# A nanobody against a PemK/MazF family toxin

The starting design is a 120-residue nanobody, modelled against a type II toxin-antitoxin system PemK/MazF family toxin from Eubacteriales. Every structure and binding effect described here is a computational prediction, and none has been measured.

Target: MKRGQIYYVRSNYREEGSEQRGGRPAVIVSNDKNNANSNTVEVVYMTTKPKTDLPTHVYIESALRPSTLLCEQISTVSEERIGEWIGELTESEVQDLDIALAVSLGMKCGPGQLDTDTLEHLNNLQAELDRTKAELREAKSGPDYKLLYDQLIEKMLSR

Starting design: DVQLVESGGGLVQAGGSLGLSCAASGTIFDYNIMGWYRQAPGKQREMVATSPTGKPPKYADSAKGRFTISRDNAKNTVYLQMNSLKPEDTAVYYCNYIEIDDDDYVHNYWGQGTQVTVSS

The two are predicted to dock like this:
């Protein structure tokens, strides 16, 4: 399996007795050398449900259904849980994934891999995410934090 | 629930051709993947070809140029045309149906399998 491929990922329950609904679609985000040499891989799950545009959310059309990657929700899974191939991200979608992962993890990309404009964009997105998290925490302590949260998300999207 | 009925397996000489068919019935979602997997004795099951709704098919390297997957969405049926068959294509061929429900859960269904034997 290769980075950027979309697979069916089985639940971590036993085959019977503790089984729930089937698995979930997820994209492989661990590098290809790890995937070839480890019993575990890193994945990012996706959803077809409407989501607010956050810098850690990536809209993709390469899954079976148009979906949003939730890059703030990175999981380590055993390779035994990786089931059938479902699709593969385009090169453009992989680039969006890389940016969203860097934002989610608070990473400053190495100088040799990104140009100055991309590094500045990453830093600006990280700063905006930190501000939004702080505003959300303050709003949750107020009388109508849901309304304030929705307003903060809308302000973030209007940039 | 989805039920899969496979047909078309059998014995064929090397270099020959064979067509497989699989009809899906039951509650069919608009977004699904139908495809073919195979398992030779003593080997793990491997993908041969898959056909996602509204997207180009995917082929295993061993199938490219020789096998063609196609769908009839009105009949919920997937076909596998196998040409230039080789003895190493001998296996049980399984129809596969994958769907993703509105809660983002994957449901995975398998046919009973059909034997394909390629004699030298």
């Amino acid at each position: 399996m290769k980075r950027g491929q979309i697979y069916y990922v089985r639940s971590n329950y036993r085959e019977e007795g503790s089984e729930q609904r089937g698995g979930r679609p997820a994209v492989i985000v661990s590098n290809d050398k790890n995937n070839a040499n480890s019993n575990t891989v890193e994945v990012v799950y996706m959803t077809t449900k409407p989501k607010t545009d956050l810098p850690t959310h990536v809209y993709i059309e390469s899954a079976l259904r148009p979906s949003t990657l939730l890059c703030e929700q990175i999981s380590t899974v055993s390779e035994e849980r990786i089931g059938e191939w479902i699709g593969e991200l385009t090169e453009s979608e992989v680039q969006d994934l890389d940016i969203a992962l860097a934002v989610s993890l608070g990473m400053k990309c190495g100088p040799g891999q990104l140009d100055t404009d991309t590094l500045e964009h990453l830093n600006n997105l990280q700063a905006e995410l930190d501000r939004t998290k702080a505003e959300l925490r303050e709003a949750k302590s107020g009388p109508d934090y849901k309304l304030l949260y929705d307003q903060l998300i809308e302000k973030m999207l209007s940039r | 629930d989805v039920q899969l009925v496979e047909s078309g397996g059998g014995l064929v000489q090397a270099g020959g051709s064979l067509g497989l068919s699989c009809a899906a019935s039951g509650t069919i979602f608009d977004y699904n993947i139908m495809g073919w997997y195979r398992q030779a004795p003593g080997k793990q099951r491997e993908m041969v070809a898959t056909s996602p709704t509204g997207k180009p098919p995917k082929y295993a390297d061993s199938a490219k140029g020789r096998f063609t997957i196609s769908r009839d969405n009105a009949k919920n049926t997937v076909y596998l045309q196998m040409n230039s068959l080789k003895p190493e294509d001998t296996a049980v061929y399984y129809c596969n149906y994958i769907e993703i429900d509105d809660d983002d859960y994957v449901h995975n269904y398998w046919g009973q399998g059909t034997q394909v034997t390629v004699s030298s």

Residues are numbered sequentially along each chain, not by an antibody scheme. The nanobody's CDR3 runs along the target's Arg21 to Pro25 segment and reaches Thr47, Thr48, Lys49 and Arg65. CDR1 rests on the target's Leu64, while CDR2 and the framework meet the region around Glu84 and Trp85. Each mutant makes one swap in the incumbent, the best design so far.

## CDR3 at the target's Lys49 and Arg65

If tyrosine is introduced in place of Asp103, the predicted verdict is impaired binding. The aspartate forms a salt bridge with the target's Lys49, whereas tyrosine finds no steady partner. A neutral ring seems a poor substitute for a carboxylate facing a lysine.

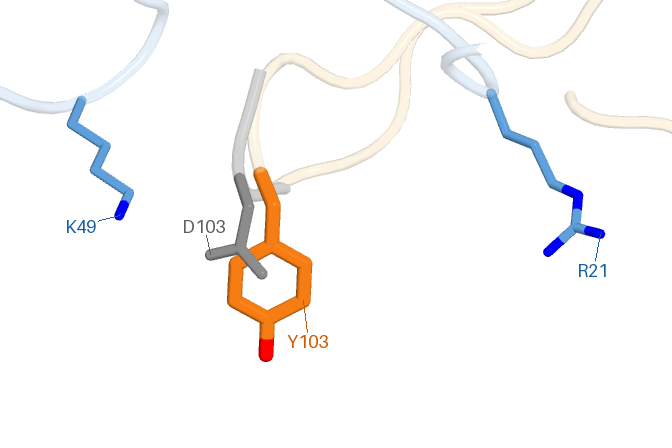
Tyrosine in place of Asp103 near the target's Arg21 and Lys49, with the old side chain gray, the new one orange and target residues blue. Each close-up shows one of several predicted models, with close polar atoms joined by dashes; only those that persist from model to model count as bonds in the text.

Tyrosine in place of Ile100 is predicted to reduce affinity relative to the incumbent. Both residues pack against the target's Pro25, Leu64 and Arg65, and the ring also reaches Ile86. However, the backbone hydrogen bond to Arg65 disappears, suggesting that the extra bulk displaces the main chain.

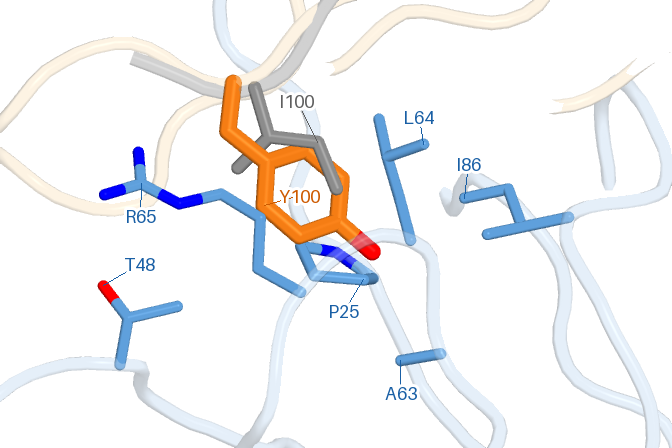
Tyrosine in place of Ile100, with the target's Pro25, Leu64, Arg65 and Ile86.

## CDR3 along the target's strands

Given tryptophan in place of Tyr105, the model expects improved binding. Tyrosine lies against the target's Arg21 and Arg24, while tryptophan covers Gly22, Gly23 and Arg24. Glycines leave the backbone exposed, which plausibly suits a broad, flat ring.

Nearby, the binder's Ile98 gains packing on Ile86, Asp103 a backbone hydrogen bond to Arg24, and Asp104 packing on Thr48. Its Ile100 leaves Pro25, and Val106 leaves Arg24. This mutant becomes the incumbent.

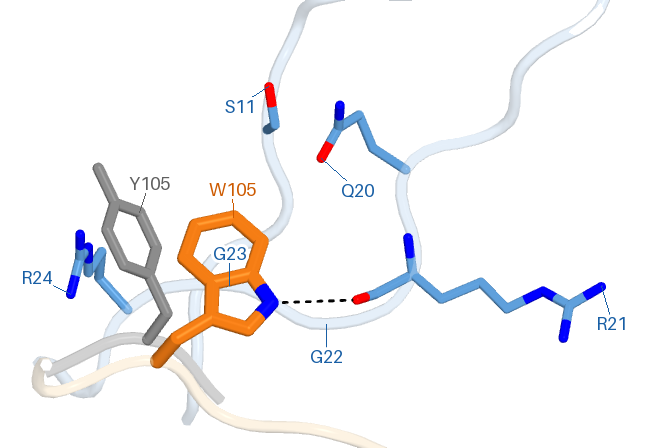
Tryptophan in place of Tyr105, with the target's Arg21, Gly22, Gly23 and Arg24.

With arginine in place of Trp105, the predicted verdict is impairment. Arginine only grazes the target's Gly23, and the binder's Asp103 and Asp104 lose their backbone hydrogen bonds to Arg24. A flexible cation probably covers this surface poorly, especially beside the target's own arginines.

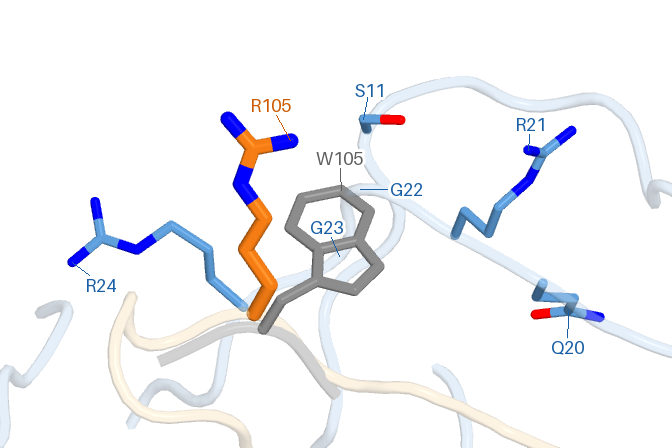
Arginine in place of Trp105, with the target's Gln20 to Arg24 segment.

Serine in place of Ile98 is predicted to reduce affinity greatly. Isoleucine packs against the target's Glu84 and Ile86, but the serine mutant cannot be placed on the target with confidence, so its contacts are unknown. The small polar side chain may remove support that the whole interface needs.

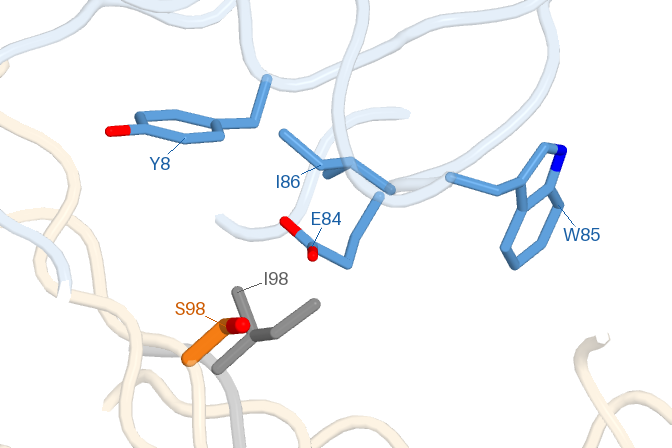
Serine in place of Ile98, with the target's Tyr8, Glu84, Trp85 and Ile86.

Given glycine in place of Trp105, the model expects greatly diminished binding. The packing across the target's Gly22 to Arg24 shrinks to a faint touch on Gly23, and the neighbouring contacts gained with tryptophan vanish. Together, the variants at 105 suggest that aromatic surface is what counts.

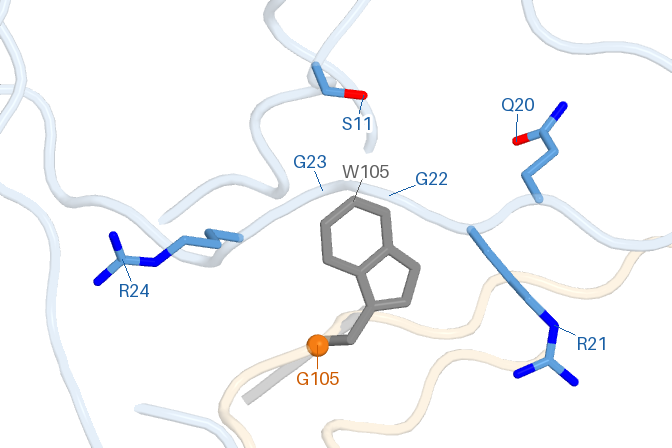
Glycine in place of Trp105, with the target's Gly22, Gly23 and Arg24.

## The acidic stretch of CDR3

If leucine replaces Asp101, binding is predicted to suffer severely. Either residue makes a backbone hydrogen bond to the target's Arg65, so the direct contact does not explain the result. Elsewhere, the binder's Ile98 leaves Ile86, Asp103 loses its bond to Arg24, and Asp1 approaches the like-charged Glu19 of the target.

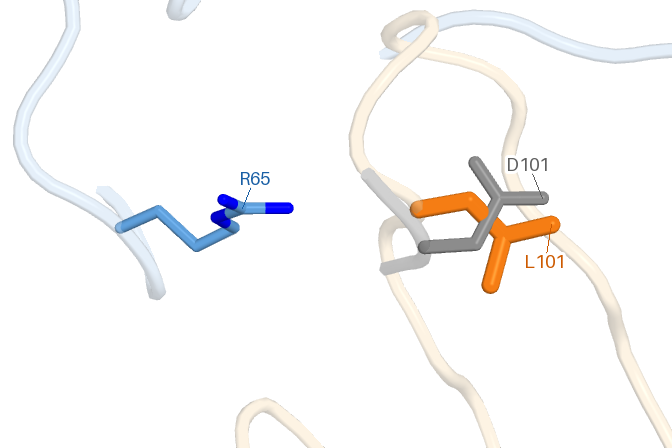
Leucine in place of Asp101, with the target's Arg65.

Glutamine in place of Asp103 is predicted to bind more weakly than the incumbent. It keeps the backbone hydrogen bond to the target's Arg24 but gives up the salt bridge with Lys49. Since tyrosine also loses that bridge, negative charge is the likely preference here.

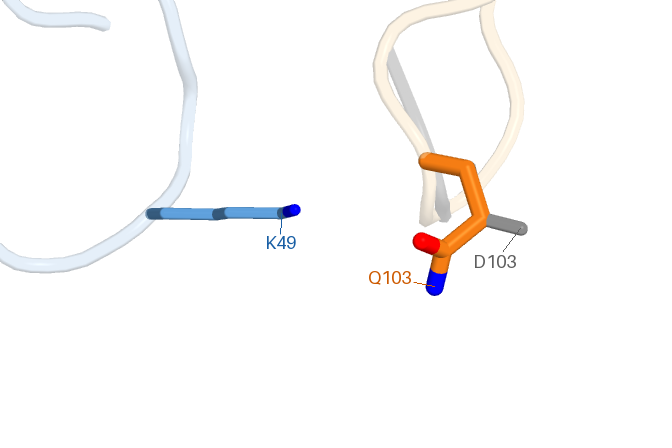
Glutamine in place of Asp103, with the target's Lys49.

Given glutamate in place of Asp101, the model expects much poorer binding. The charge and the backbone bond to the target's Arg65 both survive, and the binder's Lys58 even gains a salt bridge with Glu88. Yet its Asp103 and Asp104 lose their backbone bonds to Arg24, and Ile98 leaves Ile86. With leucine also disfavored, a reasonable inference is that aspartate's short polar side chain helps shape the loop.

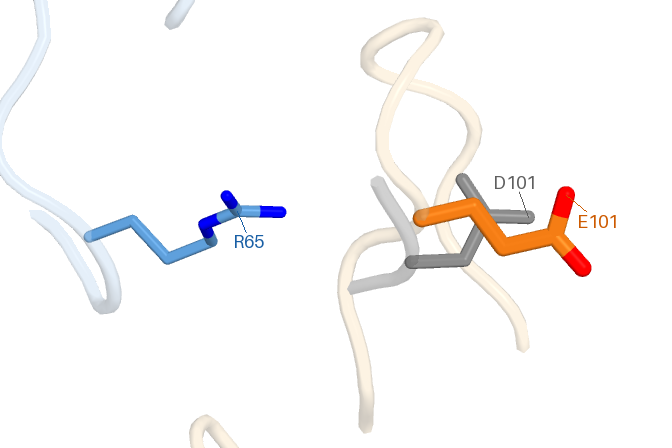
Glutamate in place of Asp101, with the target's Arg65.

## CDR2 beside the target's Trp85

If phenylalanine is introduced in place of Pro52, the predicted verdict is severe impairment. Proline only brushes the target's Leu64 and Trp85, while phenylalanine packs against Trp85 and Ile86. These contacts look attractive and do not account for the outcome. Proline's rigidity may matter to CDR2, or the ring may crowd the interface.

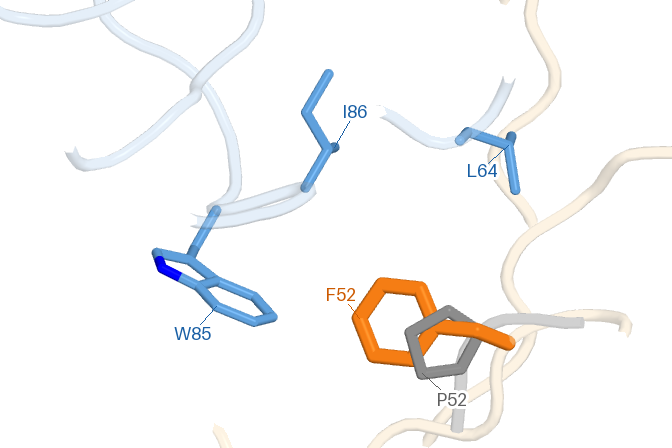
Phenylalanine in place of Pro52, with the target's Leu64, Trp85 and Ile86.

## Hydrogen bonds from CDR3

Histidine in place of Asp104 is predicted to reduce affinity sharply. Aspartate hydrogen-bonds to the target's Thr47 and Thr48, including the backbone of Thr48. Histidine packs more widely, reaching Pro25 and Met46, but trades those bonds for one to the Met46 backbone. A compact carboxylate appears better matched to this cluster of donors.

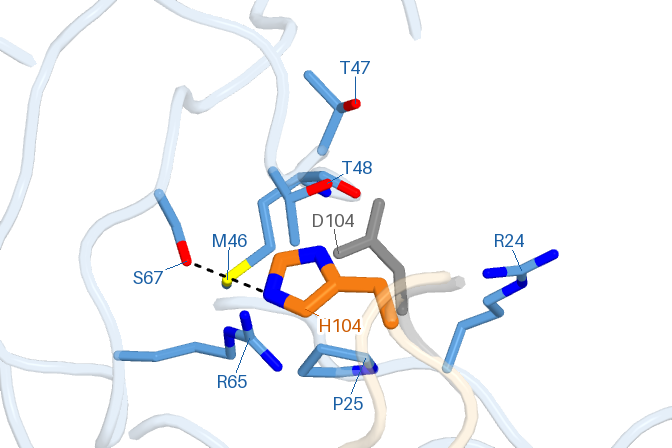
Histidine in place of Asp104, with the target's Arg24, Pro25, Met46, Thr47 and Thr48.

Given leucine in place of Asn108, the model expects far weaker binding. Asparagine hydrogen-bonds to the target's Tyr8 and Glu84, whereas leucine merely packs against them. Although similar in size, it probably covers a hydroxyl and a carboxylate without satisfying either.

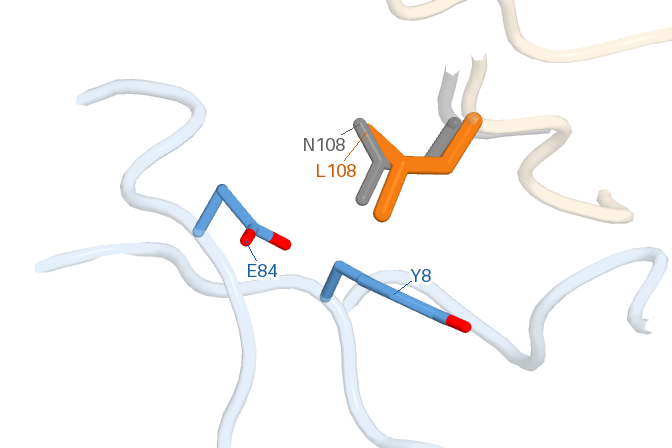
Leucine in place of Asn108, with the target's Tyr8 and Glu84.

With glutamine in place of Ile100, the predicted verdict is improvement. Glutamine keeps both the packing on the target's Leu64 and Arg65 and the backbone bond to Arg65 that tyrosine loses. The binder's Tyr31 now reaches Pro66, and Lys55 bonds to the Ala63 backbone, although Asp103 loses its bond to Arg24 and Val106 its packing on Gly23.

The unchanged direct contacts leave the cause uncertain, but an unbranched side chain may let the neighbouring loops settle closer. This mutant, which retains Trp105, becomes the incumbent.

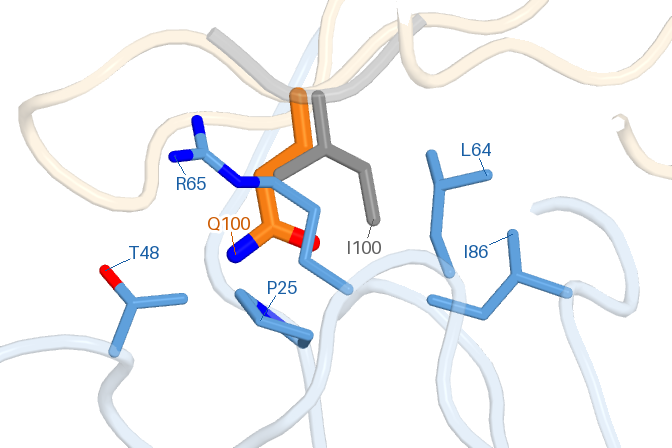
Glutamine in place of Ile100, with the target's Pro25, Leu64, Arg65 and Ile86.

## CDR1 beside the target's Leu64

Aspartate in place of Asn32 is predicted to lower affinity relative to the incumbent. Both residues make only slight contact with the target's Leu64, and nothing else shifts, so the contacts offer no explanation.

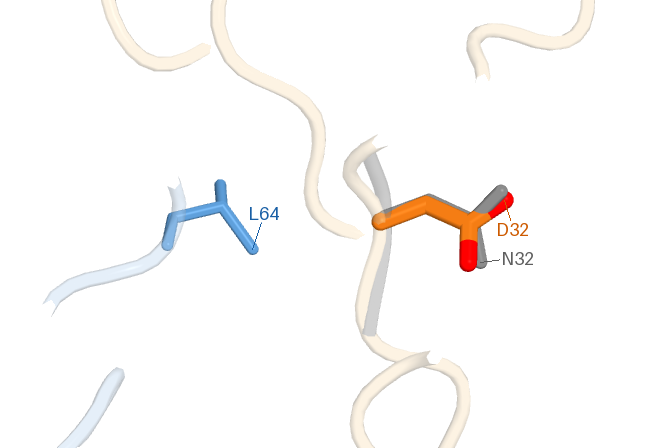
Aspartate in place of Asn32, with the target's Leu64.

Given tyrosine in place of Asn32, the model expects diminished binding. The ring still only skims the target's Leu64, while the binder's Tyr31 leaves Pro66, Ile98 leaves Ile86, and Asn108 loses its bond to Tyr8. Both swaps are consistent with Asn32 supporting the nanobody's own loop structure.

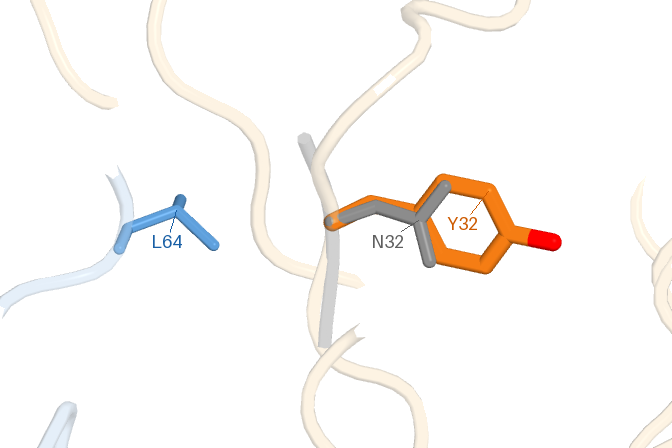
Tyrosine in place of Asn32, with the target's Leu64.

## The resulting complex

The best design carries tryptophan in place of Tyr105 and glutamine in place of Ile100. It is predicted to bind far better than the start, with a confidently modelled interface.

Final design: DVQLVESGGGLVQAGGSLGLSCAASGTIFDYNIMGWYRQAPGKQREMVATSPTGKPPKYADSAKGRFTISRDNAKNTVYLQMNSLKPEDTAVYYCNYIEQDDDDWVHNYWGQGTQVTVSS

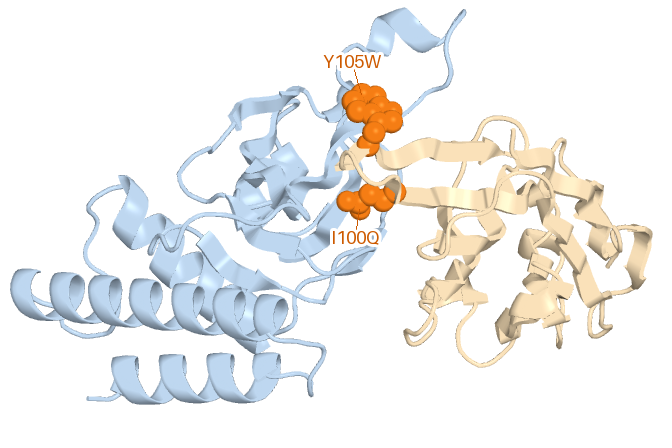
The whole final complex, with the target pale blue, the binder pale orange and the side chains that differ from the start as orange spheres.

## What the target wants

The predictions favor an interface carried mainly by CDR3. Binder position 105 wants a broad aromatic, best tryptophan, over the target's Gly22 to Arg24. Position 98 favors isoleucine against Glu84 and Ile86, and position 100 favors glutamine, with its backbone bonded to Arg65.

The polar positions appear exacting. The model prefers Asp104 for the target's Thr47 and Thr48, Asn108 for Tyr8 and Glu84, and aspartate specifically at 101. Asp103 is also preferred, although its bridge to Lys49 is not a steady feature of the final model. The binder's Pro52 and Asn32 seem worth keeping despite their slight contact.

The predictions argue against shrinking positions 98 or 105, placing arginine at 105, adding rings at 32, 52 or 100, and trading hydrogen bonds for packing. On this surface, a side chain that touches more of the target is often predicted to bind less well.